A tryptophan on a beta strand marked the site where a nanobody was modelled against our target, a DUF3224 domain-containing protein from Actinomycetes. Every structure here was computed, and every effect on binding was predicted from those models rather than measured.

The target was: MSKHATAAFTLDSWDQESVVEQAGGSIGQAAVTKTYSGELTGTSVTRLLFGAGTEDSPGYAGFEIVTADLQGRKGTFMLHHNAARVGDDPDKGFFSLTVLANSGTGDLTGISGSAQITVAADGGHTLDLDYTI

The starting nanobody was: EVQLVESGGGLVQAGGSLRLSCAASGSLSSTLVVGWYRQAPGKQRVVVASITSGGSTTYSNSVKGRFTISRDNAKNTVYLQMNSLKPEDTAVYYCWLAKDEYWQYWGQGTQVTVSS

This is the structural model for those sequences.
Amino acid sequence: MSKHATAAFTLDSWDQESVVEQAGGSIGQAAVTKTYSGELTGTSVTRLLFGAGTEDSPGYAGFEIVTADLQGRKGTFMLHHNAARVGDDPDKGFFSLTVLANSGTGDLTGISGSAQITVAADGGHTLDLDYTI
Amino acid sequence: EVQLVESGGGLVQAGGSLRLSCAASGSLSSTLVVGWYRQAPGKQRVVVASITSGGSTTYSNSVKGRFTISRDNAKNTVYLQMNSLKPEDTAVYYCWLAKDEYWQYWGQGTQVTVSS
Repeated sequence: MSKHATAAFTLDSWDQESVVEQAGGSIGQAAVTKTYSGELTGTSVTRLLFGAGTEDSPGYAGFEIVTADLQGRKGTFMLHHNAARVGDDPDKGFFSLTVLANSGTGDLTGISGSAQITVAADGGHTLDLDYTI
Repeated sequence: EVQLVESGGGLVQAGGSLRLSCAASGSLSSTLVVGWYRQAPGKQRVVVASITSGGSTTYSNSVKGRFTISRDNAKNTVYLQMNSLKPEDTAVYYCWLAKDEYWQYWGQGTQVTVSS
């Protein structure tokens, strides 16, 4: 049974001390925390690695642990982030945001699915999660 | 694409103050985090201060109590007020923002030199 949840989020912190630059690009890492509101409410912590080979070809990978009430189910789960762009060409980039297998706890045990992040016209950031339990 | 242009750098004596400004070509209200990095000669670029979309500020330990980050979303401008400057603060200061978790933009930098 497929379910859908939409939640807005804001960042509570972005902790990044340095960026490594060398010929051929740049690499950085960050610890990020978020607050979610809406059909998923709670908080998360993320560790991400990001980089760019050229100024218009960024990418990142990371893992996020979400502690939340998801439509009445309380527990934790993890999101696996993996994305890259090549300019404005949608055929050359990718975006993958998935529930990490076997990561659910509590009432979220057995959760699987995938998600999207969108930016509303007013600038707000939204997680759109499609999941099964 | 977002362009960032820093201003307000220069030469100042130790104990003095400077205010850096960063004008953004895009809306700051749609960014996840905006901030300042600096790079001293021969060193890596390191964070100085940042402010998140939720309004939380973060400072490196070396500048806490001396520097203040703020932003004016109506003017699409972020500021760094730098007080009690030390020779160790000498660096190129870069404005930086993350529009989302992977799309980041950098300014060209403004030189700050603190003489003893």

With each chain numbered sequentially, that tryptophan was target W14, and binder V33, W96 and A98 lay against it. The binder's CDR1 and CDR2 met the strand around target L11, while CDR3 reached across to target K34, Y60 and R85. Each variant was made from the best design so far, which I'll call the template.

The S29E variant's predicted binding paralleled the template's. In CDR1, serine had only grazed target G123, and glutamate only grazed D122 and G123, so there was apparently little to gain or lose. The serine stayed.

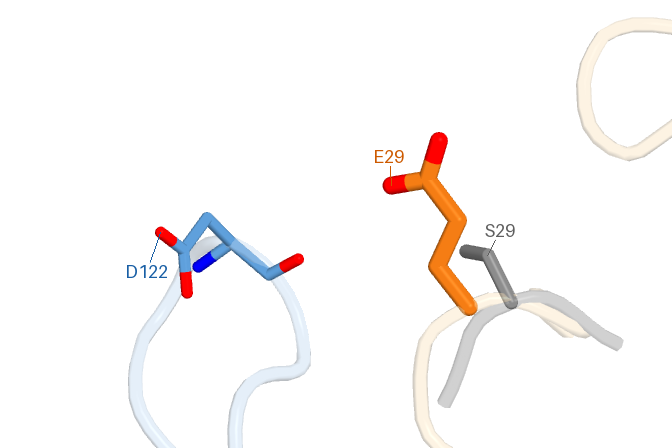
S29E near target D122, with the old side chain gray, the new one orange and the target blue. These views use one predicted model apiece and draw its polar contacts as dashes; a bond that most other predictions lack is treated as absent in the text.

What L32V, S56D and E101R produced together was weaker predicted binding. Binder position 32 lost its packing on target L11 and H125, and position 56 its hydrogen bond to the D12 backbone. E101 had formed a salt bridge with target K34, whereas arginine lay against T118 in a different pose. Charge reversal was a plausible cause, though not isolated here.

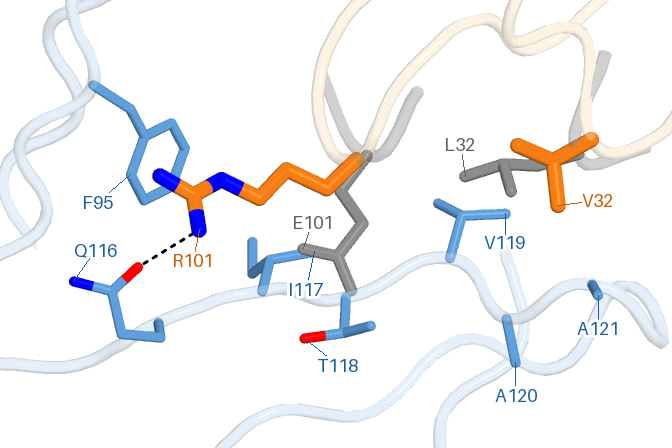
E101R and L32V, with the old binder laid onto the new pose, near target I117, T118 and V119.

For S53W, Y102Q and Q104M, the prediction was a probably neutral set of changes. The pose shifted, and hydrogen bonds to target L11 and R85 disappeared. In exchange, the glutamine and methionine both reached target W14, and position 104 made a backbone hydrogen bond with target S57. The trade seemed even, and the template stood.

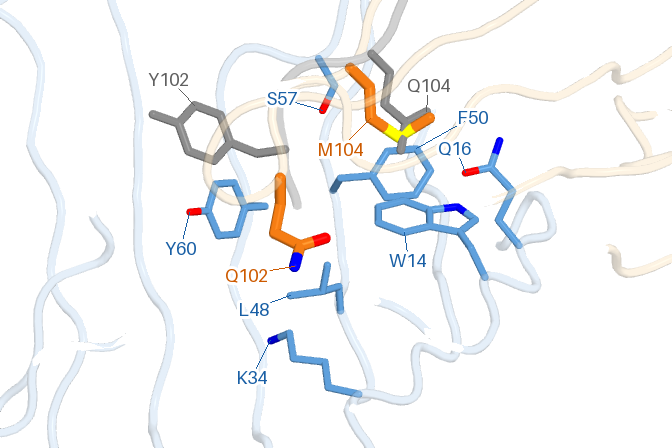
Y102Q and Q104M among target W14, L48, F50, S57 and Y60.

The W103H variant matched the template in predicted binding and was not kept. The smaller CDR3 ring still rested on target R85 but gave up P58, and binder R45 lost its salt bridge to target E21. Both contacts seemed dispensable here.

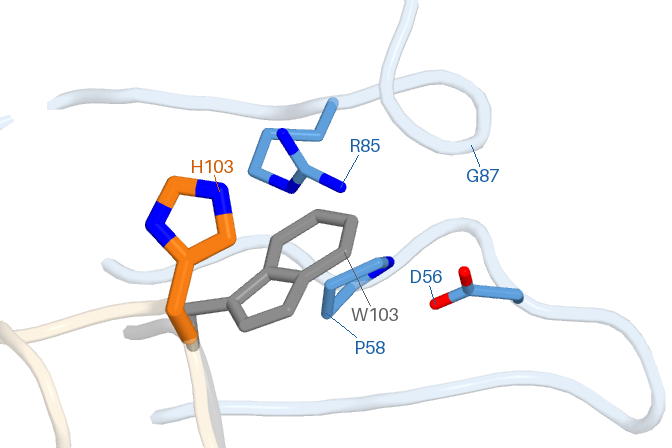
W103H beside target P58 and R85.

Combining L32T, V33S and Y102L produced far weaker predicted binding. The original side chains had covered target L11, H125, W14 and Y60, with the tyrosine also hydrogen-bonding to R85. No reliable pose emerged, so I can only infer that shrinking three packing residues removed too much nonpolar surface.

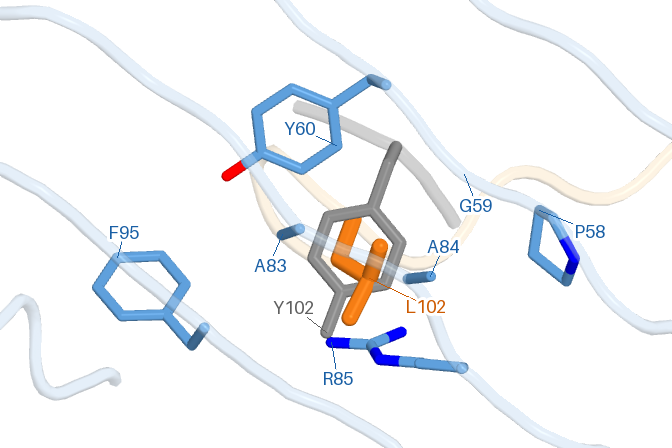
Y102L with target Y60, A83 and R85.

L32T, E101I and Y102I gave, by prediction, a probably worse binder. Isoleucine could reproduce neither the glutamate's salt bridge to target K34 nor the tyrosine's hydroxyl, and threonine offered less hydrocarbon to target L11. The binder could not be placed with confidence, leaving its new contacts unknown.

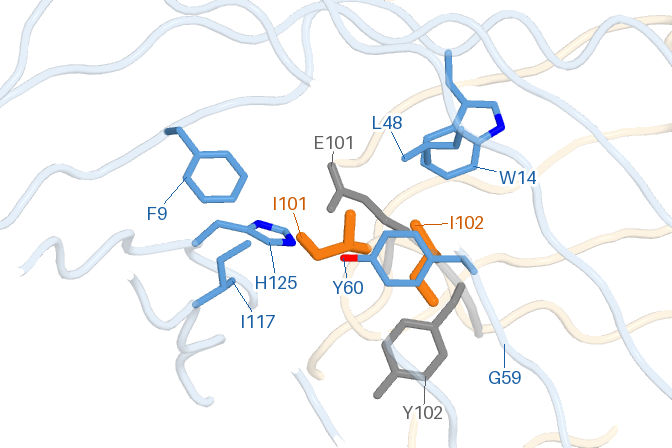
E101I and Y102I with target W14, L48 and Y60.

The variant with T31S, L32N and W103F underperformed the template in predicted binding. None of the new side chains held a steady contact, whereas the leucine had leaned on target L11 and H125, and the tryptophan on P58 and R85. Every variant that replaced binder L32 had now fared worse, though always alongside other changes.

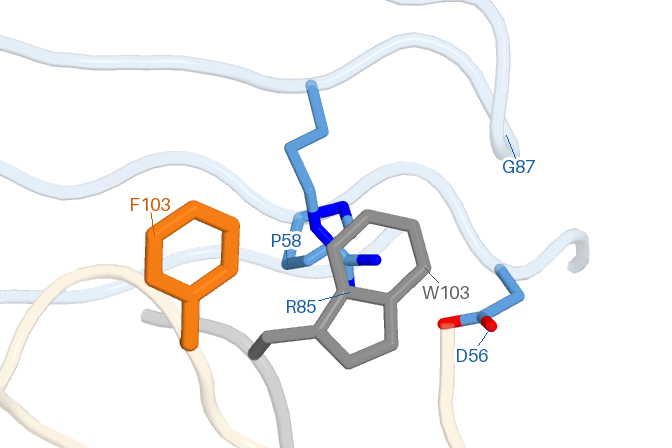
W103F near target P58 and R85.

What A98K produced was essentially unaltered predicted binding. The longer CDR3 side chain kept target W14 and reached F50, but binder E101 lost its salt bridge and K99 its backbone hydrogen bond to target H125. Those effects may have cancelled, and the starting design remained the template.

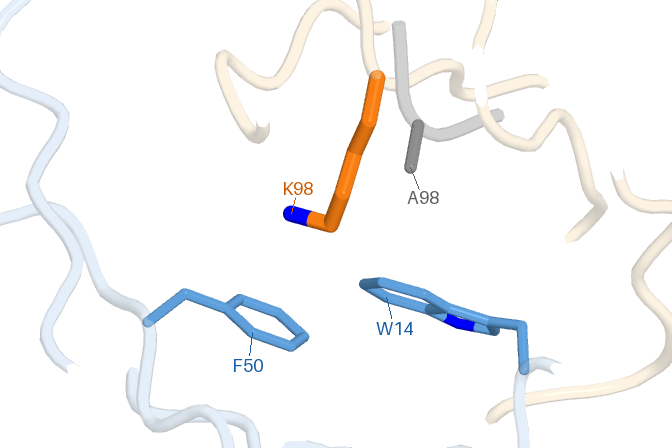
A98K beside target W14 and F50.

D100P came out of the calculation as probably a better binder. Aspartate had scarcely brushed target W14, while proline settled against H125. Binder V33, E101 and Y102 gained packing on target L11, F95 and W14, respectively, although several polar contacts went. Proline restricts the backbone and may have reshaped CDR3 to suit this nonpolar surface. This became the template.

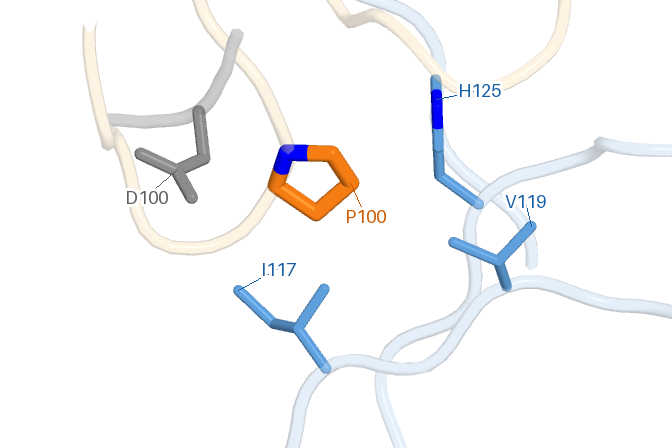
D100P with target I117, V119 and H125.

The E101F variant's predicted binding fell short of that template. There, glutamate lay on target F95 and I117, with a backbone hydrogen bond to Y60. Phenylalanine kept all of that and added packing on Y60 and Q116, so the contacts did not explain the decline.

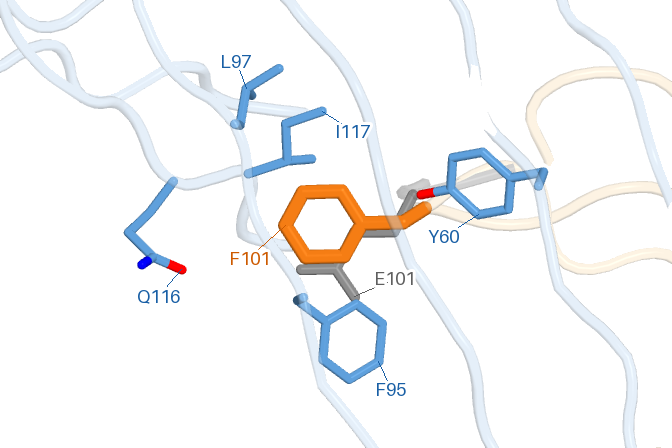
E101F among target Y60, F95, Q116 and I117.

Together, V33M, A98I and P100E produced tighter predicted binding. Methionine lay along target S13 and W14, and isoleucine spanned L11 and W14, where alanine had reached only W14. Position 100 traded packing on target H125 for a backbone hydrogen bond to it, and binder E101 regained its salt bridge with K34. Fuller packing around the tryptophan may have helped, but no single change could take the credit. All three were carried forward.

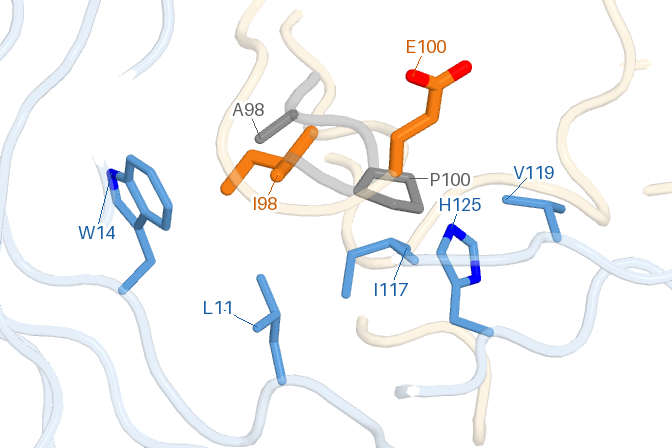
P100E and A98I near target L11, W14 and H125.

Y105F was computed to be a probably neutral change. The ring still sat on target D56 and R85, and losing the hydrogen bond to R85 along with the hydroxyl apparently cost little. The template kept its tyrosine.

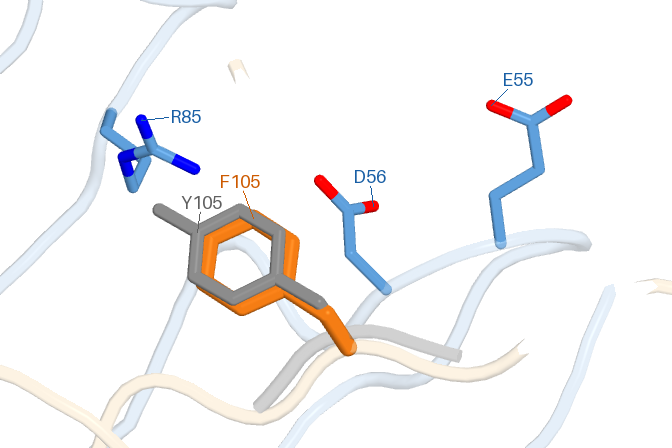
Y105F beside target E55, D56 and R85.

The S53Y variant outperformed the template in predicted binding. In CDR2, serine had hardly reached target T10, while tyrosine rested on G123, where the lack of a side chain may have let a ring approach the backbone. Binder W103 also gained target G59, and Q104 exchanged its contacts with S57 for a hydrogen bond to Q16. This became the template.

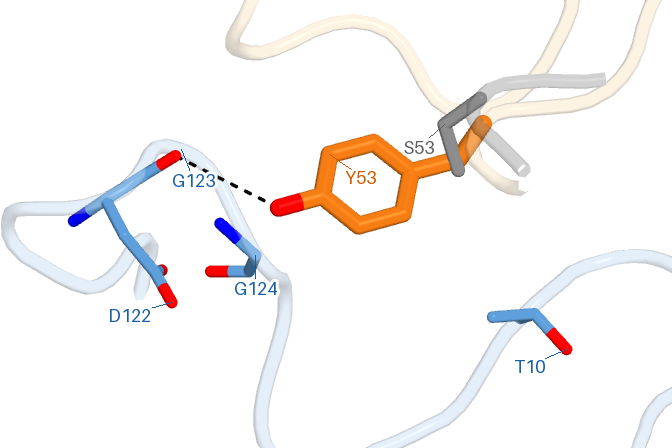
S53Y with target T10, D122, G123 and G124.

What E101R produced on its own was far weaker predicted binding. Glutamate had paired with target K34, hydrogen-bonded to H81 and touched F9. Arginine lost these and turned to F95, Q116 and I117. Although target E64 lay close by, the site seemed to prefer a negative partner for its lysine.

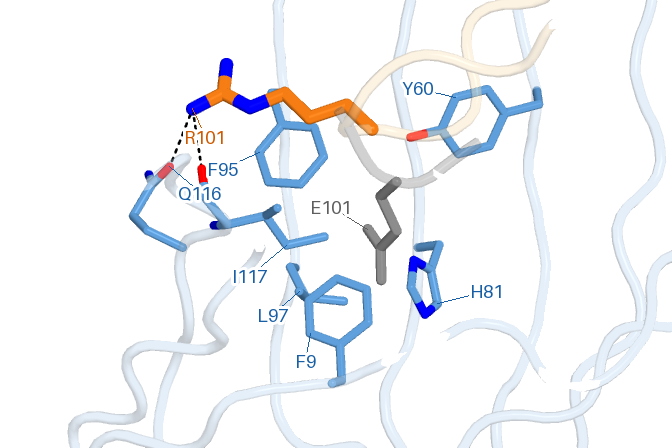
E101R among target F9, H81, F95, Q116 and I117.

With S29L, M33V and Y53S, the prediction was a probably worse binder. Leucine found no lasting contact, valine kept target L11 but let go of S13 and W14, and serine gave up G123. Undoing two earlier changes plausibly cost useful packing, though their shares could not be separated.

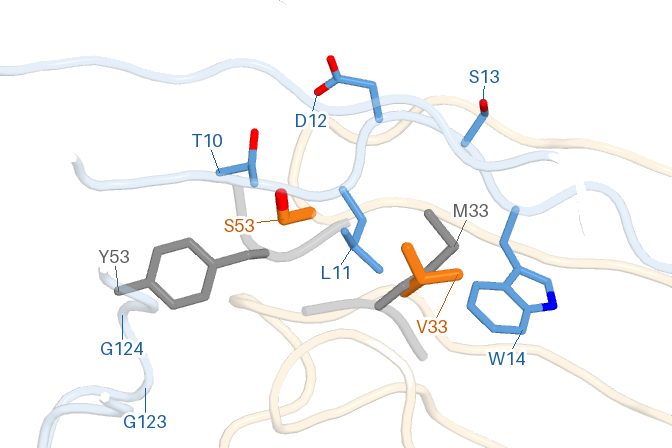
M33V and Y53S near target L11, S13, W14 and G123.

The E101N variant's predicted binding fell far below the template's. Shorter and uncharged, asparagine touched target F95 and made a backbone hydrogen bond to Y60, but lost K34 and H81. Polarity alone was apparently no substitute for glutamate's reach and charge.

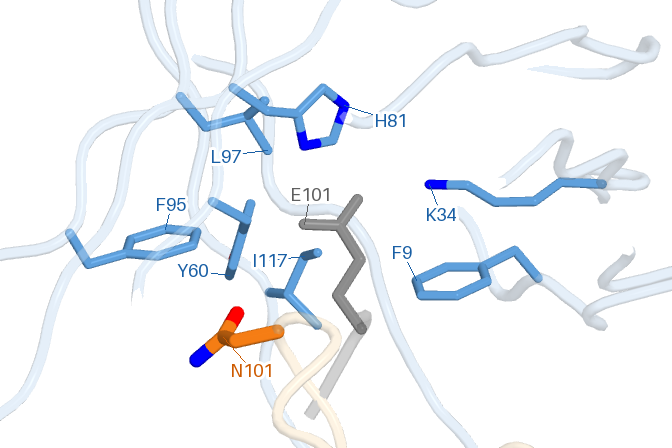
E101N with target K34, Y60, H81 and F95.

The best design therefore carried V33M, S53Y, A98I and D100E, with position 100 having passed through proline. It was predicted to bind far better than the start, and its interface was modelled with confidence.

Its sequence was: EVQLVESGGGLVQAGGSLRLSCAASGSLSSTLMVGWYRQAPGKQRVVVASITYGGSTTYSNSVKGRFTISRDNAKNTVYLQMNSLKPEDTAVYYCWLIKEEYWQYWGQGTQVTVSS

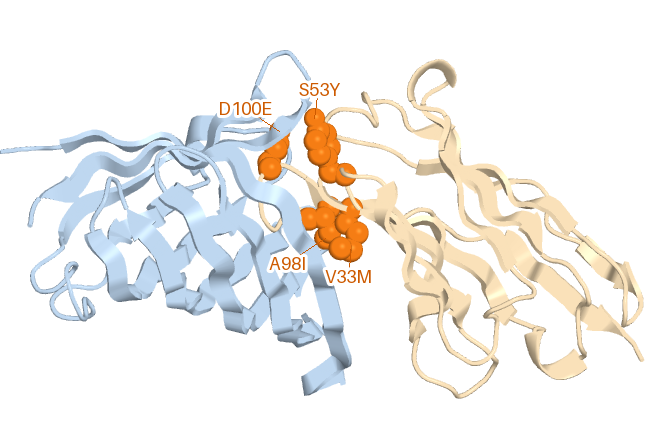
The final complex, with the target pale blue, the binder pale orange and side chains that differ from the start as orange spheres.

So what did this target want? Most clearly, the predictions favored glutamate at binder position 101, facing target K34 and H81. They favored substantial nonpolar side chains over target L11 and W14, supplied by L32, M33 and I98, although that evidence came from combined changes. They also favored tyrosine at position 53, against target G123.

Binder Y102 and W103 covered a broad surface from target W14 to R85 in the final model, though each had been replaced in an early variant without a net penalty. Position 29 and the hydroxyl at 105 seemed to matter little. What the predictions argued against was an aromatic, positive or short neutral residue at 101, and combinations that put smaller or more polar side chains at 32 and 33.